# Substitutions in a nanobody directed at Spizellomyces LAMTOR4

An arginine in a short loop, flanked by a histidine and a nearby aspartate, marked one edge of the site on the target, late endosomal/lysosomal adaptor and MAPK and MTOR activator 4 (LAMTOR4) from Spizellomyces. All structures and binding effects described here were predicted by computation, and none was measured.

Target sequence: MSKSAETSSQEHTEVLTALSRSVPDQTGLLILNAVNGTVLASSGDLADDPATAKDVFGMIHDARKAVGATGKNEDLQRINVSLGSCVIVITADERHIYAVKKNN

Starting nanobody: QVQLVESGGGLVQAGDSLRLSCAASGLTGDILISGWFRQAPGREREFVASIFRRLAYAYGTDSVKGRFAISRDNAKNTMYLQMNSLKPEDTAVYYCAALAEESDDTLVTYWGQGTQVTVSS

Here is the predicted structure of the unmutated complex.
Amino acid sequence: MSKSAETSSQEHTEVLTALSRSVPDQTGLLILNAVNGTVLASSGDLADDPATAKDVFGMIHDARKAVGATGKNEDLQRINVSLGSCVIVITADERHIYAVKKNN
Amino acid sequence: QVQLVESGGGLVQAGDSLRLSCAASGLTGDILISGWFRQAPGREREFVASIFRRLAYAYGTDSVKGRFAISRDNAKNTMYLQMNSLKPEDTAVYYCAALAEESDDTLVTYWGQGTQVTVSS
């Protein structure tokens, strides 16, 4: 089965939710284009949250700039944002940013 | 044209192992999430396991936890499901599914045609 792009965000959310069961205790998931920050998929607590998507995008870009400034030729592996009630784990490659929100 | 093709199914005895493969071809972008579902005759399709491109989690229903492991070979665009300690209740058609990026930042869901796994007692 496949679906057109114009109906895809709701259907991607349903498929993403089913597939995300492999991430224990997650309450939200987010996938962004790493170049421009476009939301490619979102689910749970991170669905319909463009402010968090913008913040996640900015954190990855700022962290990559900081790592590059060290001159050590290393790549950012992960950002963990620990809050009182939840954690957001953020990873990225050259093309995509992944964020998972988990309750504590 | 993107296609997901499952292979590795068959008839085995209880306690045996099988490894399923899901090979992707025709991709214009990356697979971001992929996973396995199964459907036994007369039952609803159920989630088995999934894997993210960057987050390698492999969890499923309680009935497969600890027995099945999902993995991925990015160079081959192939996902695997290692099924150990098979039981008759694992008998089903196993489908792979993927959420993949097209060349224009559009995400599309793809499904394979399925591979039969039959576990005799």

Residues are numbered sequentially along each chain. Initially, binder D30 and E101 formed salt bridges with that arginine, target R95. The binder's framework and CDR3 covered the helix bearing target V15 and L19, while CDR2 reached the strands around target Y98. Each trial introduced binder substitutions into the reference, the best design up to that point.

## Trial 1: G29E, L107I

Carrying G29E in CDR1 and L107I in CDR3, the binder was about unchanged in predicted binding, and the reference was retained. The glutamate, like the glycine, only grazed target R95. The isoleucine kept leucine's contacts with target H12 and L40 but lost A41.

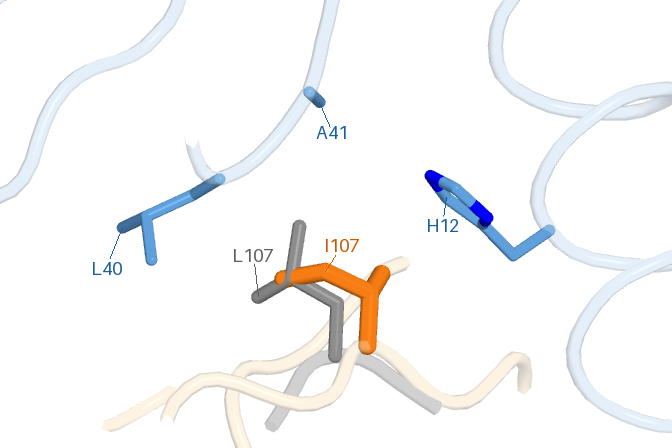
L107I beside target H12, L40 and A41, with the old side chain gray, the new one orange and target residues blue. Only one of the repeated predictions is pictured each time, with dashes for its possible hydrogen bonds; only those that persist from model to model count as bonds in the text.

## Trial 2: S34M, Y110H

Under S34M in CDR1 and Y110H in CDR3, modelled binding was essentially unaffected, and neither was kept. Position 34 still only brushed target L19. The histidine skimmed target S4 and A5, where the tyrosine had made no stable contact.

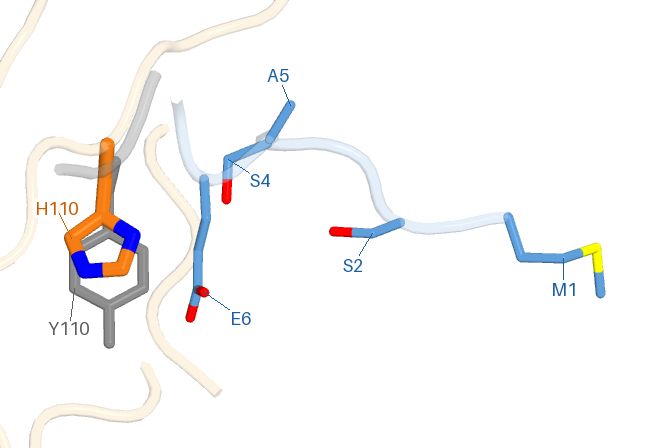
Y110H near target S4, A5 and E6.

## Trial 3: L32W, S50Y, R54V, Y59T

The sequence containing L32W in CDR1 and S50Y, R54V and Y59T in CDR2 was predicted to bind more loosely and was discarded. The original residues had touched target I31 and H96, L19 and S22, A92 and Y98, and P24, respectively. The variant could not be placed reliably, leaving the cause unresolved.

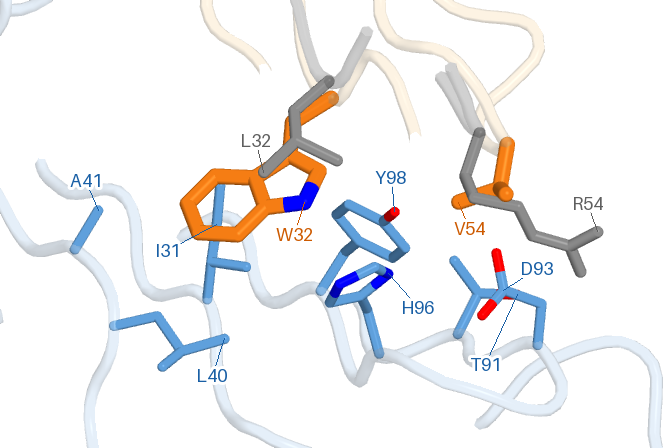
L32W and R54V with target I31, D93, H96 and Y98.

## Trial 4: R54G, A56G

Carrying R54G and A56G in CDR2, the binder improved in predicted binding and became the reference. The arginine had lain against target A92, D93 and Y98, whereas the glycine hydrogen-bonded to target T91 through its backbone. Position 56 made no lasting contact in either form. Smaller, more flexible residues may have let the loop settle against the strand.

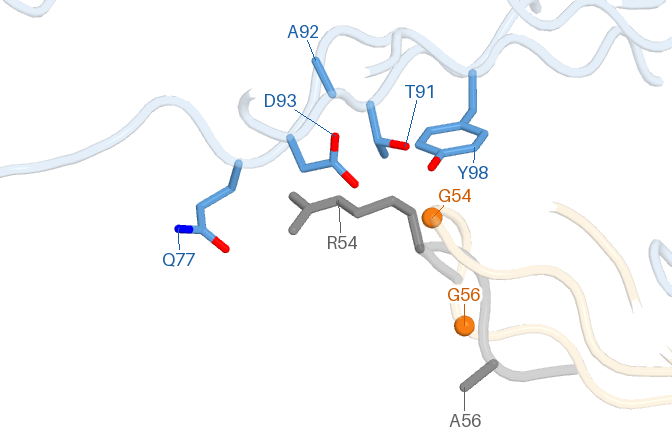
R54G and A56G near target T91, A92, D93 and Y98.

## Trial 5: L107V, V108S

Under L107V and V108S in CDR3, computed binding was better, and both were carried forward. Position 107 kept target L40 but released H12. Position 108, previously just touching H12, now hydrogen-bonded to target E6, and binder D105 gained a bond to target N36. A hydroxyl suits a carboxylate partner, although the substitutions were not tested separately.

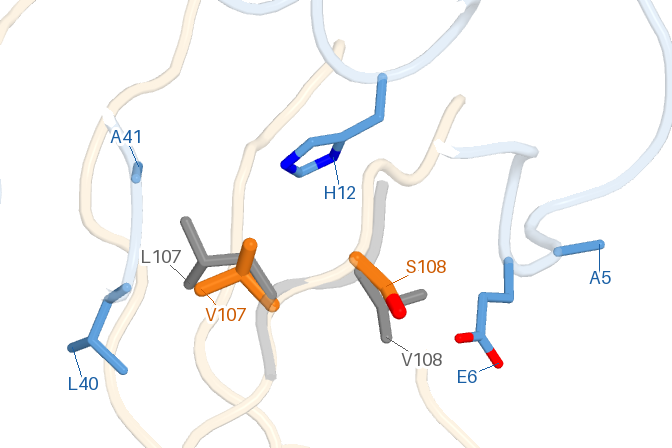
L107V and V108S with target E6, H12 and L40.

## Trial 6: Y57A, A58K

The sequence containing Y57A and A58K in CDR2 bound more loosely in the prediction and was dropped. The alanine lost the tyrosine's packing with target V23 and P24 and its hydrogen bond to K102. The lysine met target S22 and V23, apparently without compensating.

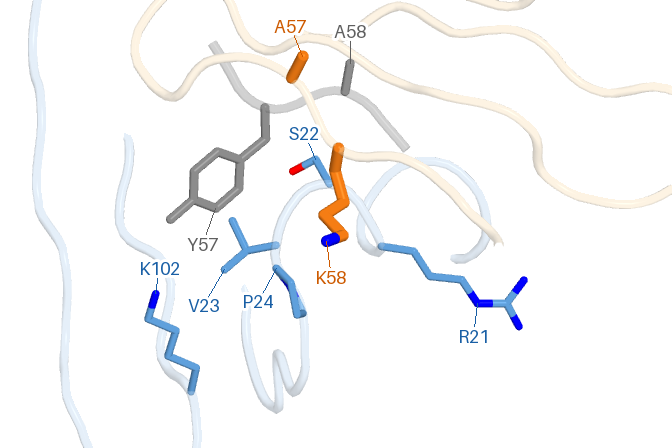
Y57A and A58K with target S22, V23, P24 and K102.

## Trial 7: G35M, S50T, G54W, D105S

Carrying G35M, S50T, G54W and D105S across the three CDRs, the binder was impaired in predicted binding, so the reference stood. The methionine reached the target helix, and the tryptophan covered target L29, Y98 and V100. However, hydrogen bonds were lost from position 50 to target L19 and S22, from 54 to T91, and from 105 to N33 and N36. Added hydrophobic contact seemingly did not offset them.

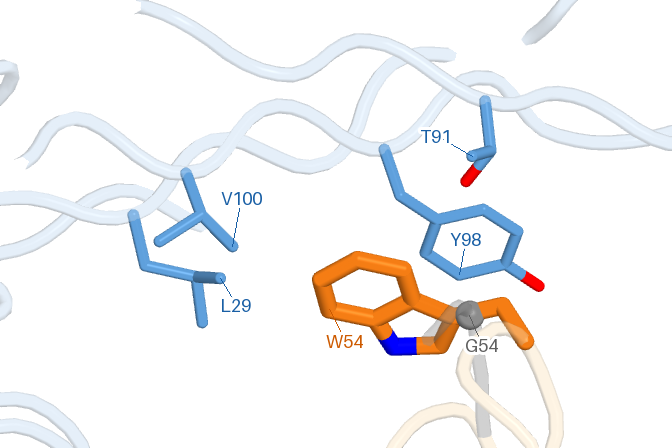
G54W with target L29, T91, Y98 and V100.

## Trial 8: Y57F

Under Y57F, modelled binding was worse, and the tyrosine stayed. Lacking the hydroxyl, the ring lost its hydrogen bond to target K102 and left V23 and P24 for R78. In this loop context, the hydroxyl probably held the ring in position.

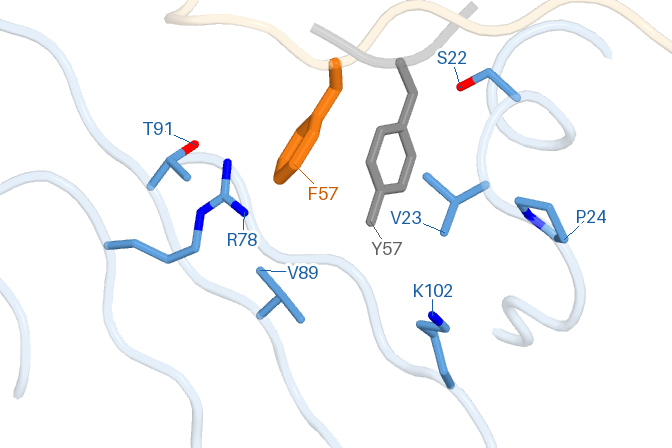
Y57F with target V23, P24, R78 and K102.

## Trial 9: F52I, Y57L, L99D, T109K

The sequence containing F52I and Y57L in CDR2 and L99D and T109K in CDR3 was predicted to bind far more loosely and was rejected. No dependable pose emerged. Aromatic rings had been removed from beside target V23, L29 and Y98, and charges introduced near the nonpolar V15 and L16. Either could have been costly.

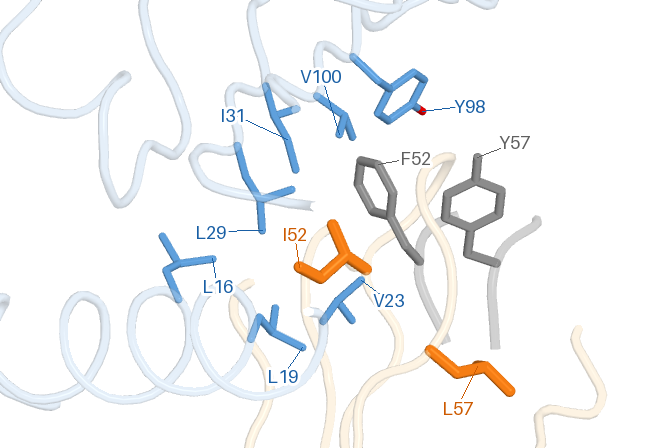
F52I and Y57L with target V23, L29, I31 and Y98.

## Trial 10: E101I

Carrying E101I in CDR3, the binder was greatly impaired in computed binding, and the glutamate was retained. The isoleucine touched target L40 and H96 but could form neither the salt bridge to R95 nor the hydrogen bond to H96. Those polar interactions therefore appeared central.

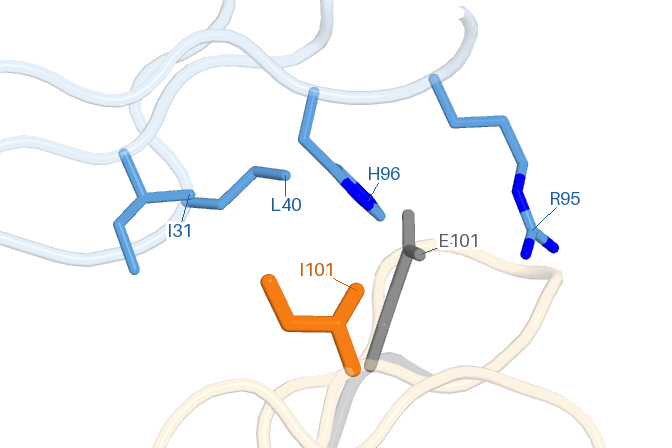
E101I with target L40, R95 and H96.

## Trial 11: S50R, F52G, D105A, S108E

Under S50R and F52G in CDR2 and D105A and S108E in CDR3, predicted binding was worse, and none was kept. The arginine still bonded to the backbone of target L19, but the glycine vacated the hydrophobic patch at target L29 and Y98. Positions 105 and 108 lost their hydrogen bonds, and binder E101 lost its salt bridge. No single cause could be isolated.

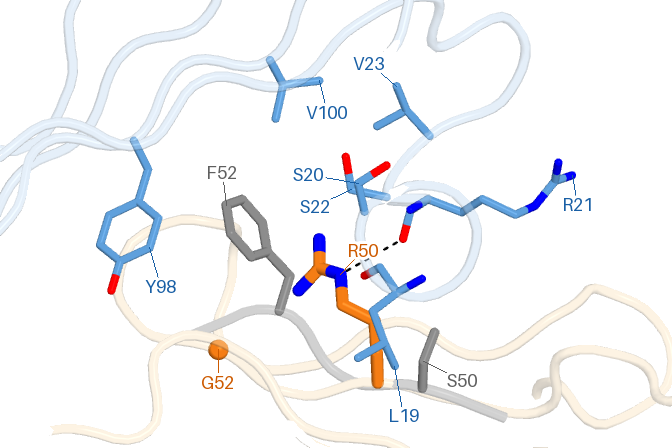
S50R and F52G with target L19, R21, V23 and Y98.

## Trial 12: L32P

The sequence containing L32P in CDR1 was expected to bind more loosely and was set aside. The proline kept target I31 and H96 and added Y98, but contacts elsewhere lapsed, including binder D30 with target H96. Its constrained backbone may have distorted the loop.

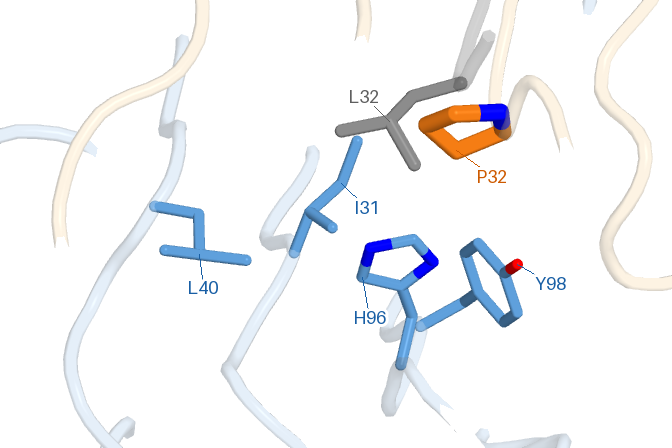
L32P with target I31, H96 and Y98.

## Trial 13: G35T, Y57W, E101D, T109R

Carrying G35T, Y57W, E101D and T109R across the three CDRs, the binder was severely impaired in modelled binding and was discarded. The pose shifted. The arginine gained a salt bridge to target E14, but the shorter aspartate lost the one to R95. The tryptophan exchanged target V23, P24 and K102 for V89, while the threonine merely brushed V15. The lost bridge echoed trial 10, though it may not have acted alone.

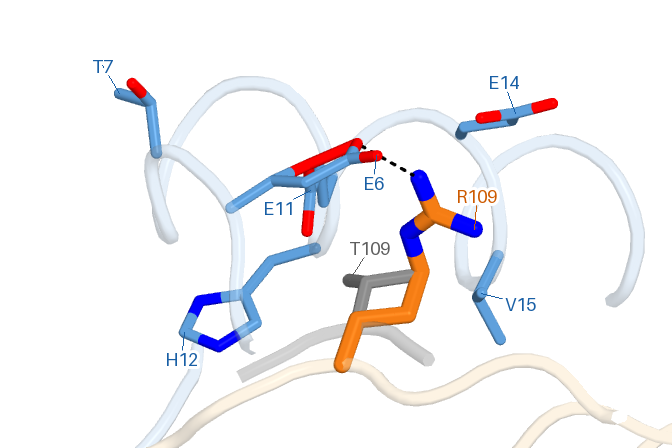
T109R with target H12, E14 and V15.

## Trial 14: G54F

Under G54F, computed binding was worse, and the glycine remained. The ring contacted target T91, A92, D93 and Y98, but the backbone hydrogen bond to T91 disappeared. Together with the arginine and tryptophan variants, this suggested that bulk suited position 54 poorly.

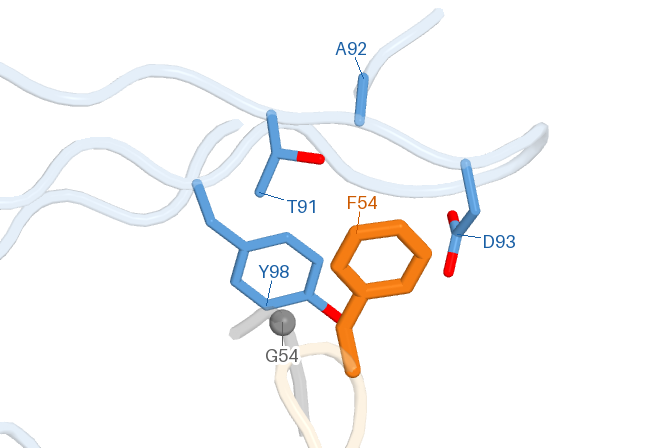
G54F with target T91, A92, D93 and Y98.

## Trial 15: R53K, G54S, Y57F, A58P

The sequence containing R53K, G54S, Y57F and A58P in CDR2 was predicted to bind more tightly and became the reference. The lysine preserved the salt bridge to target D93 and bonded to H96, and the serine maintained a hydrogen bond to T91. The phenylalanine moved onto target V89, T91, Y98, A99 and V100, while the proline and the backbone of binder G56 engaged target R78. Since Y57F alone had been unfavorable, its neighbors probably enabled this placement.

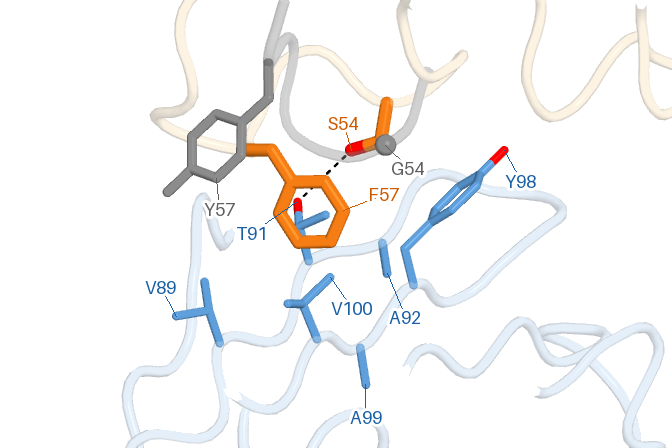
Y57F and G54S with target V89, T91, Y98 and V100, the old binder laid onto the new pose.

## Trial 16: G35T

Carrying G35T in CDR1, the binder was impaired in predicted binding, and the reference was retained. Position 35 shifted its faint contact from target L19 to V15, and binder F37 and S50 lost contacts with L19. As with methionine, a side chain here may have crowded the helix.

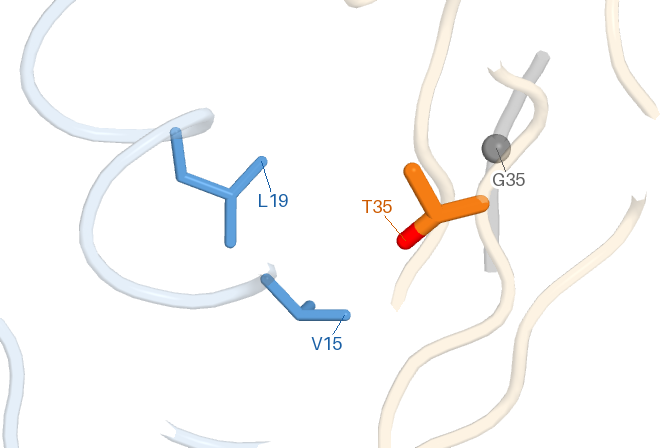
G35T with target V15 and L19.

## Trial 17: E102V

Under E102V in CDR3, modelled binding was better, and the substitution was kept. Neither residue made stable contact with the target. Binder F52, Y59 and D105 gained contacts with target V100, V89 and T38, respectively, but the contacts did not establish why.

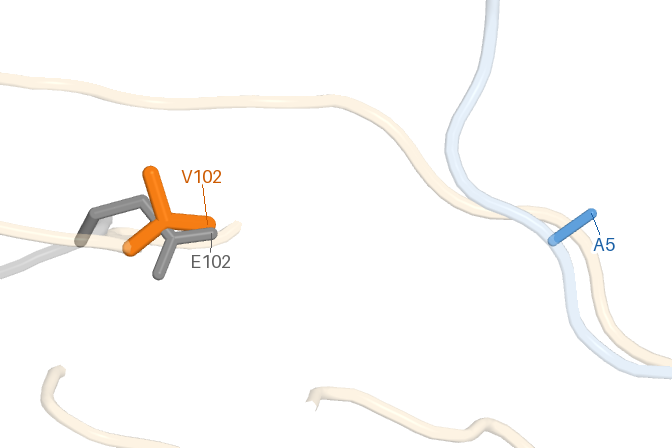
E102V with target A5.

## Final design

The best design came from trial 17 and was predicted to bind far better than the start, with a confidently modelled interface. It carried R53K, R54S, A56G, Y57F, A58P, E102V, L107V and V108S.

Final sequence: QVQLVESGGGLVQAGDSLRLSCAASGLTGDILISGWFRQAPGREREFVASIFKSLGFPYGTDSVKGRFAISRDNAKNTMYLQMNSLKPEDTAVYYCAALAEVSDDTVSTYWGQGTQVTVSS

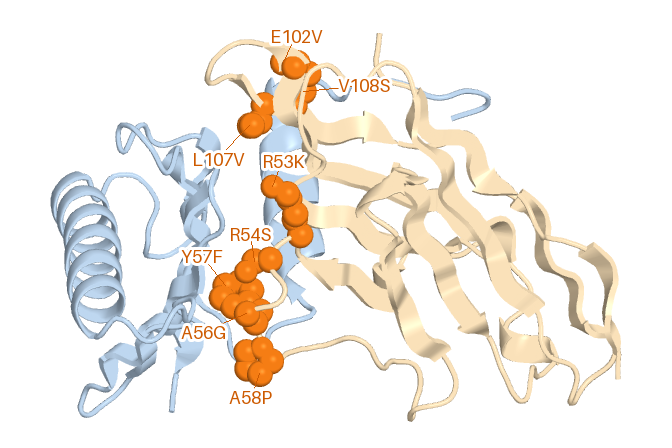
The final complex, with the target pale blue, the binder pale orange and side chains differing from the start as orange spheres.

## What the predictions favored

At the charged loop, the predictions favored glutamate at binder position 101, joining D30 against target R95 and H96, and a basic residue at 53 facing target D93. Over the hydrophobic strand surface, they favored aromatic rings at binder 52 and 57, with phenylalanine at 57 succeeding only alongside neighboring CDR2 substitutions. Position 54 did best as glycine or serine, bonded to target T91.

Along the target helix, the preferred designs kept binder F37 and F47 against A18 and L19, serine at 50 and glycine at 35. Favored CDR3 loops had aspartate at 105 bonded to target N33, serine at 108 bonded to target E6, and valine at 102 and 107.

The predictions argued against losing the salt bridge from binder 101, and against bulk at 54, larger residues at 35 and proline at 32. Extra hydrophobic contact generally did not pay when it displaced a hydrogen bond or salt bridge.